# Side-chain choices in a minibinder against FliW

The target is the flagellar assembly factor FliW from Paenibacillaceae. Its site combines an exposed strand edge with a surface of aromatic and aliphatic side chains, bordered by polar loops.

Target sequence: MITMLHDVTIQLQGSILGFEAHNEYRIDVIEENDQFANLQSIEDPNISFLVTSPFSFHEQYVFELEESIKSTLQVESQEEVAVLAIVTIHEKFMESTMNLLAPIVINTKSLIGRQIVLPPDSGYKTSEPLFAPISKESGE

Starting 65-residue minibinder: NRRIQKKAPKGPLTLVDIFYAVVKFELGNARGEEEKRRIIEKAKEMMKPDLTEEEQEEVLRRLAQ

A model of the two together, with the target as the first chain:
Amino acid sequence: MITMLHDVTIQLQGSILGFEAHNEYRIDVIEENDQFANLQSIEDPNISFLVTSPFSFHEQYVFELEESIKSTLQVESQEEVAVLAIVTIHEKFMESTMNLLAPIVINTKSLIGRQIVLPPDSGYKTSEPLFAPISKESGE
Amino acid sequence: NRRIQKKAPKGPLTLVDIFYAVVKFELGNARGEEEKRRIIEKAKEMMKPDLTEEEQEEVLRRLAQ
Repeated sequence: MITMLHDVTIQLQGSILGFEAHNEYRIDVIEENDQFANLQSIEDPNISFLVTSPFSFHEQYVFELEESIKSTLQVESQEEVAVLAIVTIHEKFMESTMNLLAPIVINTKSLIGRQIVLPPDSGYKTSEPLFAPISKESGE
Repeated sequence: NRRIQKKAPKGPLTLVDIFYAVVKFELGNARGEEEKRRIIEKAKEMMKPDLTEEEQEEVLRRLAQ
């Protein structure tokens, strides 16, 4: 549930791949849509990510959080954990994707988070469809 | 207790909900009124293949607020 992070600054400590110089982010939940948010770099106004709760699109989404990560994030219970997936919007809107292989995991108590990479054999992809596939597409 | 699995916080998102969120995100990153106008115009084009006219009107109605 990402609404508890609205207007909160979190520490990602350079963990977003390709954006290692960016440590602090503010989360702004999209008005009248509690399942999407803007993840805005404090250090650079030009760097931001559209994020969502992956559980809103994949009810079976599940992963293990390694003990080293739990220690780094100071996690004591699952109730402290929020999960975000970065969304990529494509020109063809229905082809848009979310990154389920590398979720952003945040301790809502400590406000420390990290983008982590799940094991490759988890079956999740960086470009998982945001929309359920439609079996009778016109072949586009 | 290493497994992380959460229940969805509410019912399924509609195309209107998702498209509105995307446009709001892009508008929030725009660098002035001209870019905002281009974002809106592109959004109108992007909606046509996938959203009904009623859905398109609803997105635009929400954006105008």

All structures and binding effects here are computed estimates, and none has been tested by experiment. Each step alters the parent, the best design so far, and its substitutions carry forward only if they improve on it.

## Step 1: R3W/F19Y

Problem: Binder strand residue Arg3 touches target Val62 and hydrogen-bonds through its backbone to Gln78. Phe19, in the binder's first helix, meets target Phe93. What does R3W/F19Y do?

Solution: Predicted binding is weaker. No reliable binding arrangement emerges, and neither substitution can be blamed alone.

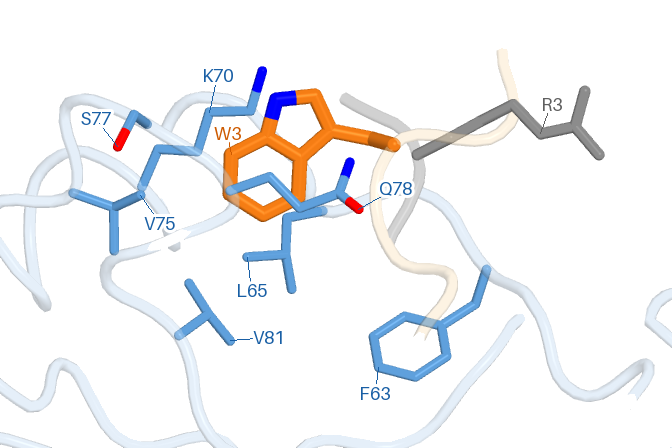
R3W, with the old side chain gray, the new one orange, and target residues including Phe63, Leu65 and Gln78 blue. Throughout, dashed lines are the polar contacts of just the one model drawn; the text follows the consensus of the predictions, so the two can differ.

## Step 2: R3M/V22E

Problem: R3M/V22E replaces the same arginine and the binder's Val22, which rests against target Ile89. How does this pair fare?

Solution: The modelled interaction gets much weaker. The binder's placement becomes uncertain. A charge facing a hydrophobic surface is a plausible cause, though R3M may contribute.

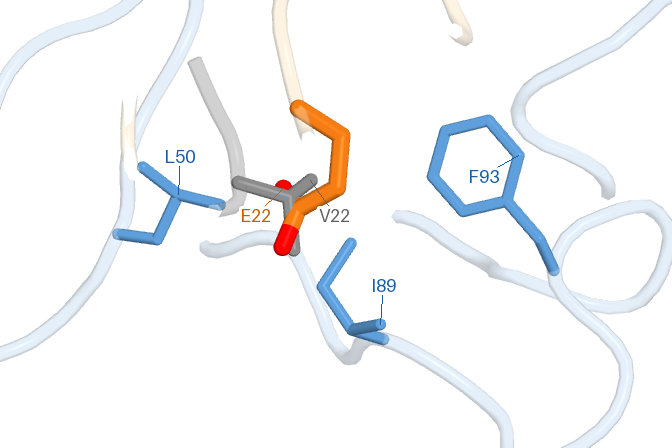
V22E beside target Leu50, Ile89 and Phe93.

## Step 3: L15Q

Problem: Leu15, early in the binder's first helix, contacts target Met94 and Phe131. What follows when L15Q makes it polar?

Solution: Predicted binding is stronger, and L15Q joins the parent. Glutamine only grazes target Met94, Phe131 and Ala132, but binder Ala8, Ile18 and Phe19 gain contacts with target Glu59, Leu130 and Met94, respectively. The substitution may let the helix settle more snugly.

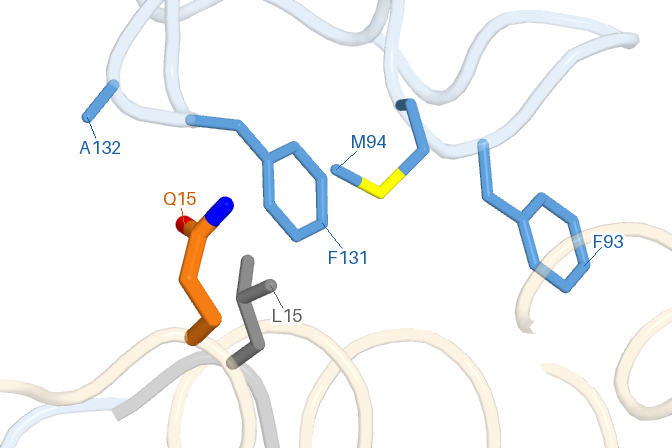
L15Q with target Met94, Phe131 and Ala132.

## Step 4: F25V/R31E

Problem: Binder Phe25 sits among target Asn38, Ser48, Phe49, Leu50 and Ile89, while binder Arg31 brushes target Asn46. What is the effect of F25V/R31E?

Solution: The pair is predicted to be strongly deleterious. No dependable complex results. Valine probably cannot fill the ring's space, although the charge reversal may also matter.

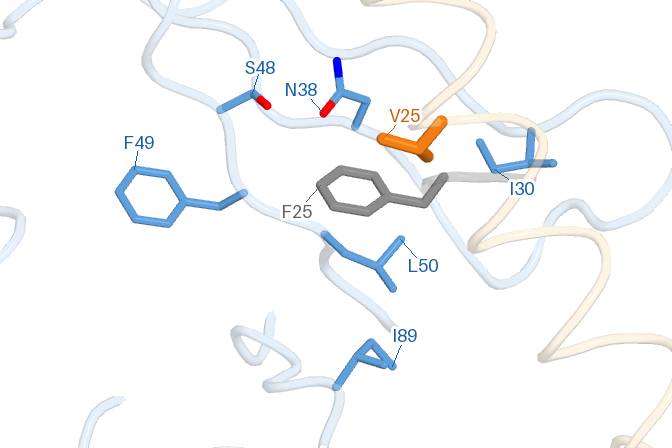
F25V among target Asn38, Ser48, Phe49, Leu50 and Ile89.

## Step 5: K42M

Problem: Lys42, in the binder's second helix, touches target Phe93 and hydrogen-bonds to the Glu91 backbone. Does K42M change anything?

Solution: It is predicted to be neutral, so the parent stays. Methionine makes no lasting target contact, suggesting that the lysine's contacts add little.

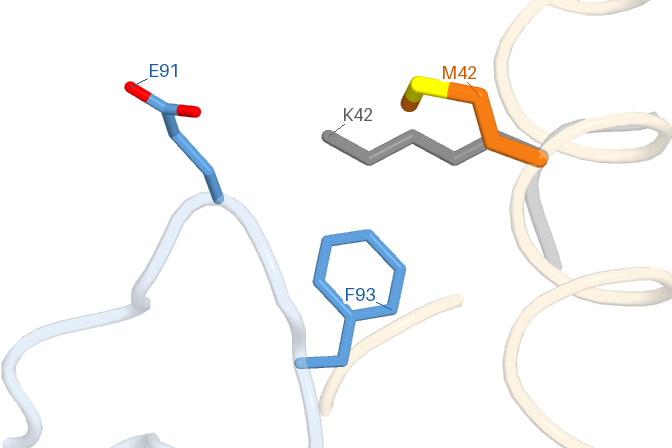
K42M near target Glu91 and Phe93.

## Step 6: L13S

Problem: Binder loop residue Leu13 lies against target Gln35, Phe36, Ser56 and Phe57. How does L13S compare?

Solution: Predicted binding is far weaker. Serine hydrogen-bonds to target Gln35 and still touches Phe57, but binder Pro9, Tyr20 and Lys42 lose contacts. The new bond apparently cannot replace leucine's nonpolar bulk against the aromatic rings.

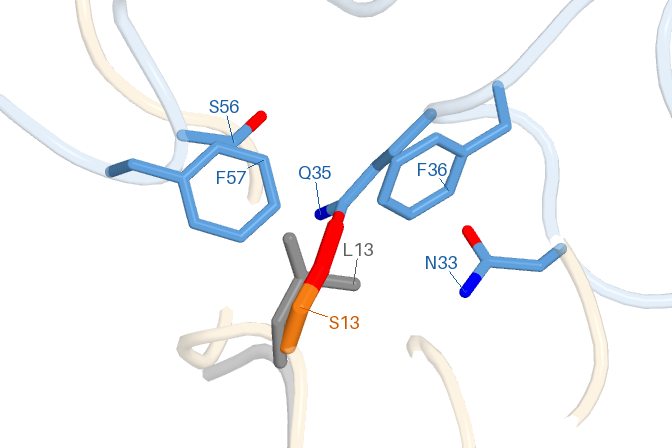
L13S with target Gln35, Phe36, Ser56 and Phe57.

## Step 7: Q5P

Problem: Just past the binder's strand, Gln5 touches target Val62 and hydrogen-bonds through its backbone to target Gln78. What happens with Q5P?

Solution: The modelled interaction gets weaker. Proline holds no steady contact, and the strand loses its backbone bonds to target Phe63 and Leu65. Proline's constrained backbone probably disturbs the pairing.

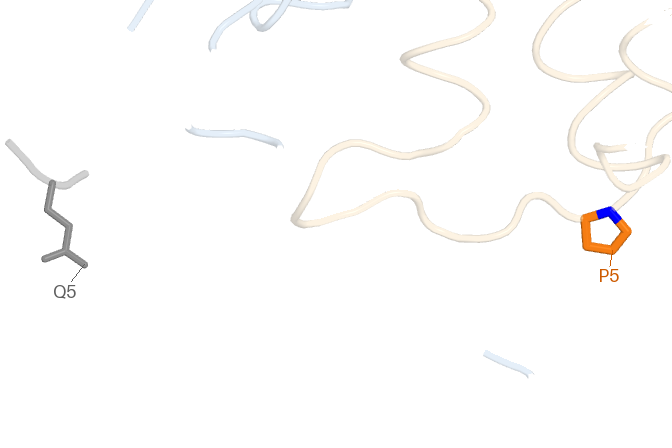
Q5P, with the old binder laid onto the new pose and no target residue near enough to draw.

## Step 8: R62S

Problem: Arg62, in the binder's third helix, only skims target Glu32. What would you expect from R62S?

Solution: Predicted binding is much weaker. Serine has no persistent contact, and binder Tyr20 loses its hydrogen bond to the target's Glu31 backbone. Arginine may offer longer-range attraction to this acidic loop.

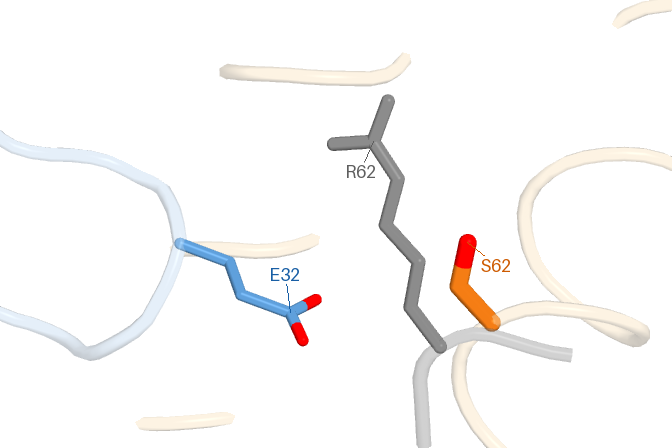
R62S with target Glu32.

## Step 9: F19N

Problem: Binder Phe19 now contacts target Phe93, Met94 and Phe131. How does F19N, which introduces a small amide, perform?

Solution: It is predicted to be highly deleterious. The binder finds no well-defined position, probably because asparagine is too short and polar for this hydrophobic patch.

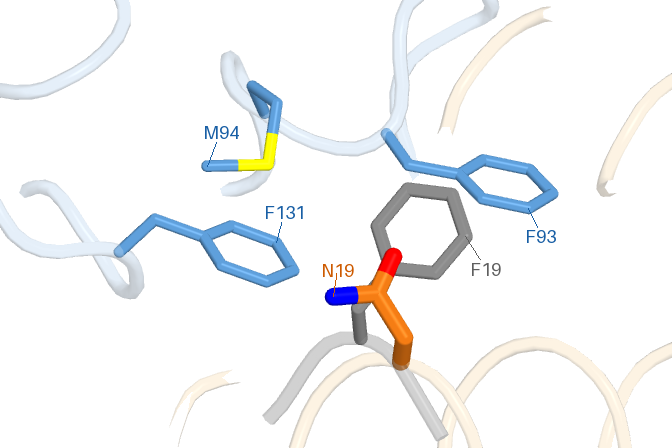
F19N facing target Phe93, Met94 and Phe131.

## Step 10: R62D

Problem: R62D puts an acid where binder Arg62 lightly touches target Glu32. What is the result?

Solution: The modelled interaction gets far weaker. Aspartate makes no stable contact. Binder Tyr20 gains contacts with target Glu32 but again loses its Glu31 bond. Both replacements of Arg62 suggest that its positive charge matters.

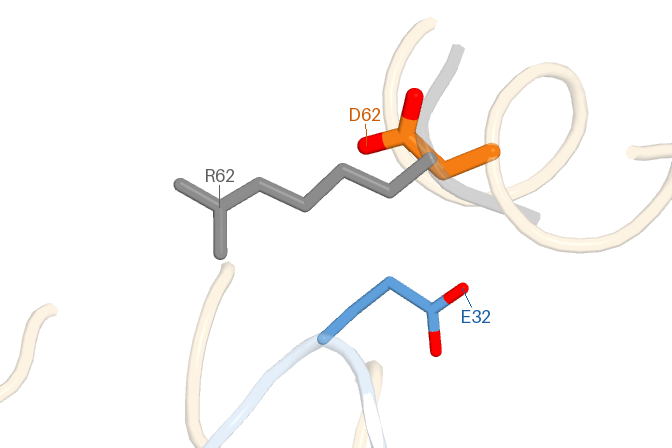
R62D with target Glu32.

## Step 11: E26F

Problem: Glu26, in the binder's first helix, leans on target Ile89 and Phe93. How does E26F suit these nonpolar neighbours?

Solution: Predicted binding is weaker. The ring touches only target Ile89. Despite gains elsewhere, binder Phe19, Val23 and Phe25 lose contacts with target Met94, Phe93 and Ile89, respectively. The added bulk may shift the helix.

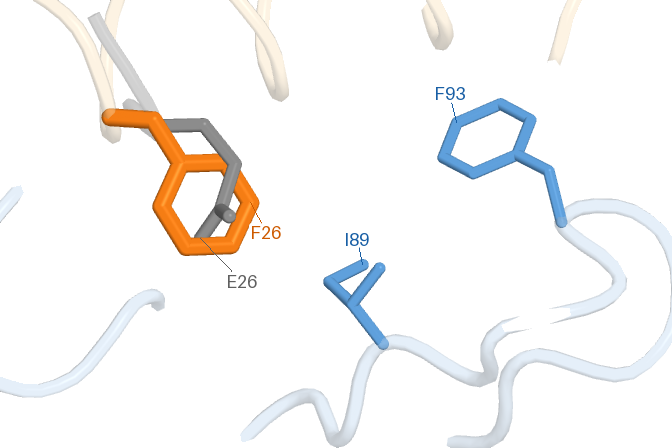
E26F beside target Ile89 and Phe93.

## Step 12: L13V/F25R

Problem: Binder Leu13 covers the patch around target Phe36 and Phe57, and binder Phe25 the one around target Phe49 and Leu50. What does L13V/F25R bring?

Solution: The modelled interaction gets much weaker. No convincing bound arrangement remains. Reduced packing and a buried charge could each contribute.

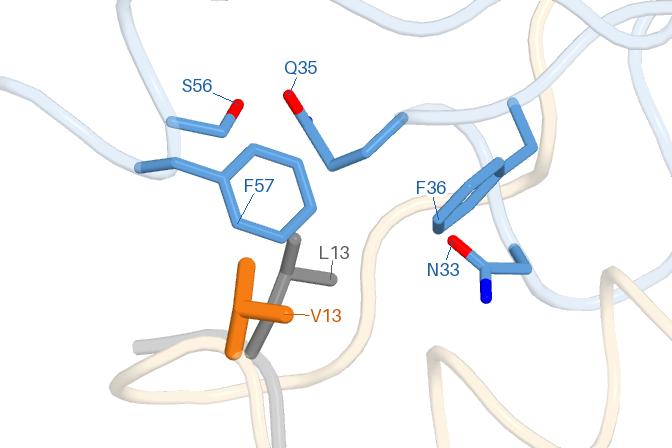
L13V, with the variant laid onto the earlier design's pose, near target Gln35, Phe36 and Phe57.

## Step 13: G11K

Problem: Binder loop residue Gly11 has no regular contact with FliW. Does G11K matter?

Solution: It is predicted to be beneficial and joins L15Q in the parent. Lysine has no regular contact either, so contacts do not explain the gain. A stiffer loop or attraction to the acidic target might.

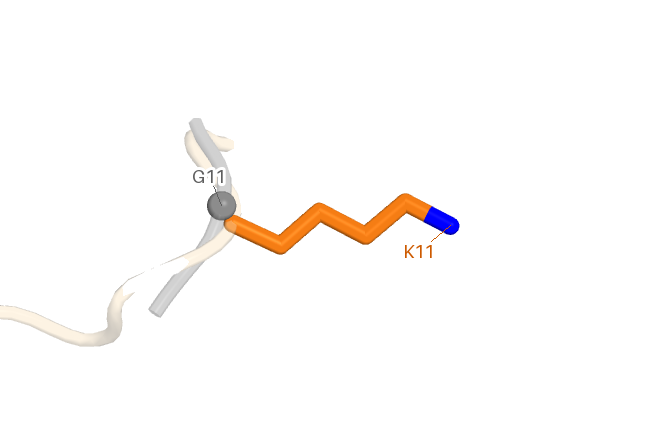
G11K, with no target residue close enough to draw.

## Step 14: Q5N/K6R

Problem: Binder Gln5 contacts target Val62 and Gln78. Binder Lys6 lies on target Phe55 and hydrogen-bonds to the Gln78 and Val81 backbones. How does the conservative pair Q5N/K6R fare?

Solution: Predicted binding is weaker. Arginine preserves lysine's contacts, while asparagine keeps target Val62 but loses the bond to Gln78. That loss may be responsible, though neither substitution is tested alone.

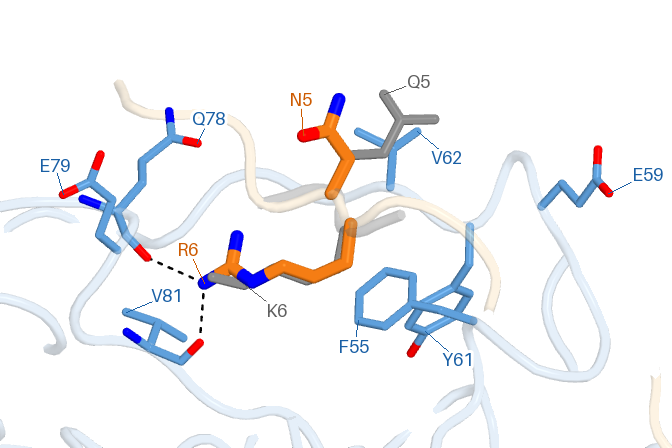
Q5N/K6R with target Phe55, Val62, Gln78 and Val81.

## Step 15: I4F

Problem: Binder Ile4 pairs its backbone with target Phe63 and nestles against Phe63, Leu65 and Val81. What does enlarging it through I4F do?

Solution: The substitution is predicted to be deleterious. The ring reaches target Phe55 and Val83 but leaves Leu65, whose backbone bond to binder Arg2 disappears. The larger side chain may pry the strands apart.

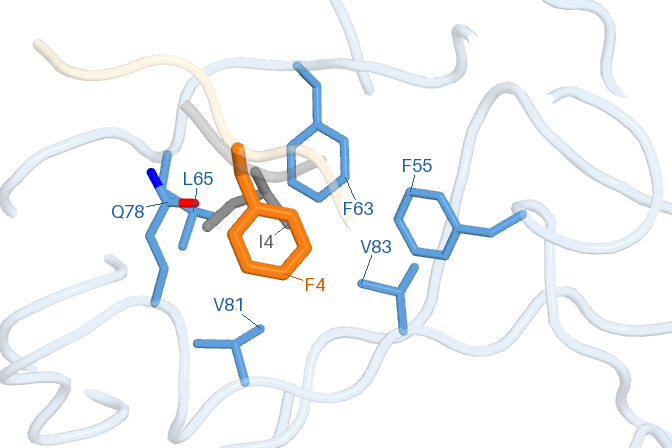
I4F among target Phe55, Phe63, Leu65, Val81 and Val83.

## Step 16: E26S/D50G

Problem: Binder Glu26 meets target Ile89 and Phe93, and binder loop residue Asp50 meets target Met94 and Ile134. What comes of trimming both with E26S/D50G?

Solution: Predicted binding is about the same, and the parent stands. Both new residues make only faint contact, suggesting that neither acid is essential.

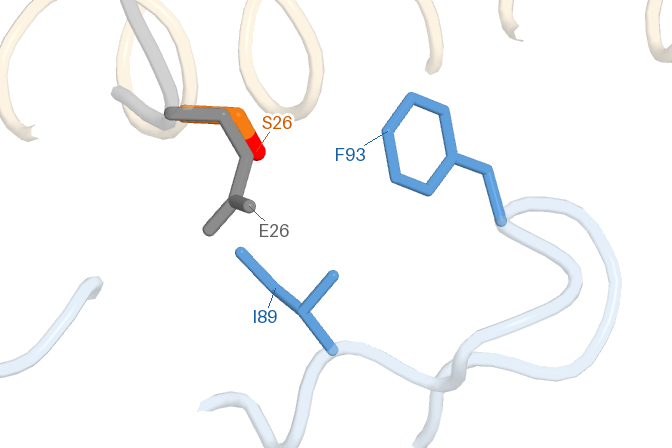
E26S near target Ile89 and Phe93.

## Step 17: R2L/L51F

Problem: Binder Arg2 pairs its backbone with target Leu65, while binder loop residue Leu51 has no consistent target contact. What does R2L/L51F do?

Solution: The modelled interaction gets stronger, and both substitutions are kept. Leucine retains the pairing and rests against target Leu65, Lys70, Ser77 and Gln78. Phenylalanine reaches target Met94 in place of binder Asp50, and binder Asn1 gains contacts with target Glu64 and Leu65. Added nonpolar packing at either position could explain the gain.

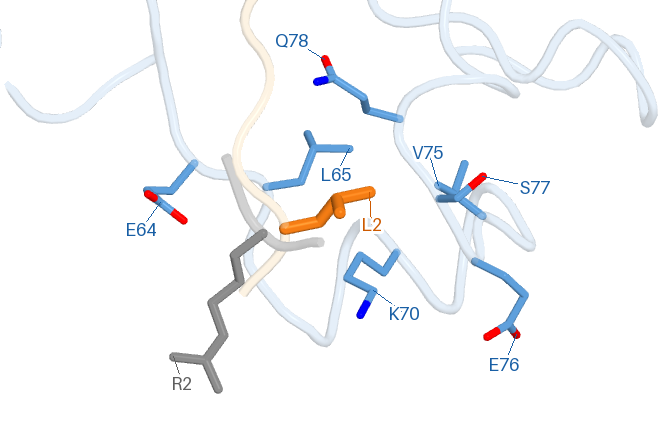
R2L with target Leu65, Lys70, Ser77 and Gln78.

## L15Q, G11K and R2L/L51F together

The best design carries R2L/G11K/L15Q/L51F. Its predicted binding is far stronger than the starting design's, and its interface is modelled with confidence.

Final sequence: NLRIQKKAPKKPLTQVDIFYAVVKFELGNARGEEEKRRIIEKAKEMMKPDFTEEEQEEVLRRLAQ

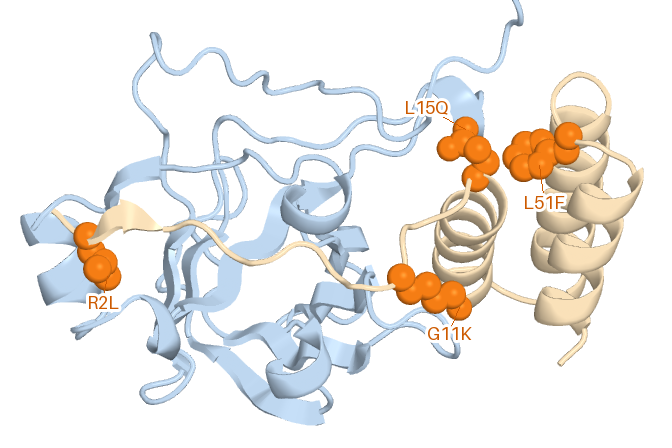
The whole final complex, with the target pale blue, the binder pale orange and the side chains of R2L/G11K/L15Q/L51F as orange spheres.

## What FliW wants from a binder

The predictions favor a short binder strand paired with target Phe63 and Leu65, with aliphatic side chains at positions 2 and 4, followed by Gln5 and Lys6. They also favor a hydrophobic face, with binder Leu13 against target Phe36 and Phe57, and binder Phe19 against target Phe93, Met94 and Phe131. Binder Val22, Phe25 and Phe51 extend this face, though their support, like that for Leu2, comes from paired substitutions.

Around that face, the models prefer binder Gln15, Lys11 and Arg62, although the last two have little or no direct contact. Positions 42 and 50 appear tolerant. The predictions argue against proline at binder position 5, aromatic bulk at 4 or 26, losing the positive charge at 62, and small polar or charged side chains at the hydrophobic anchors.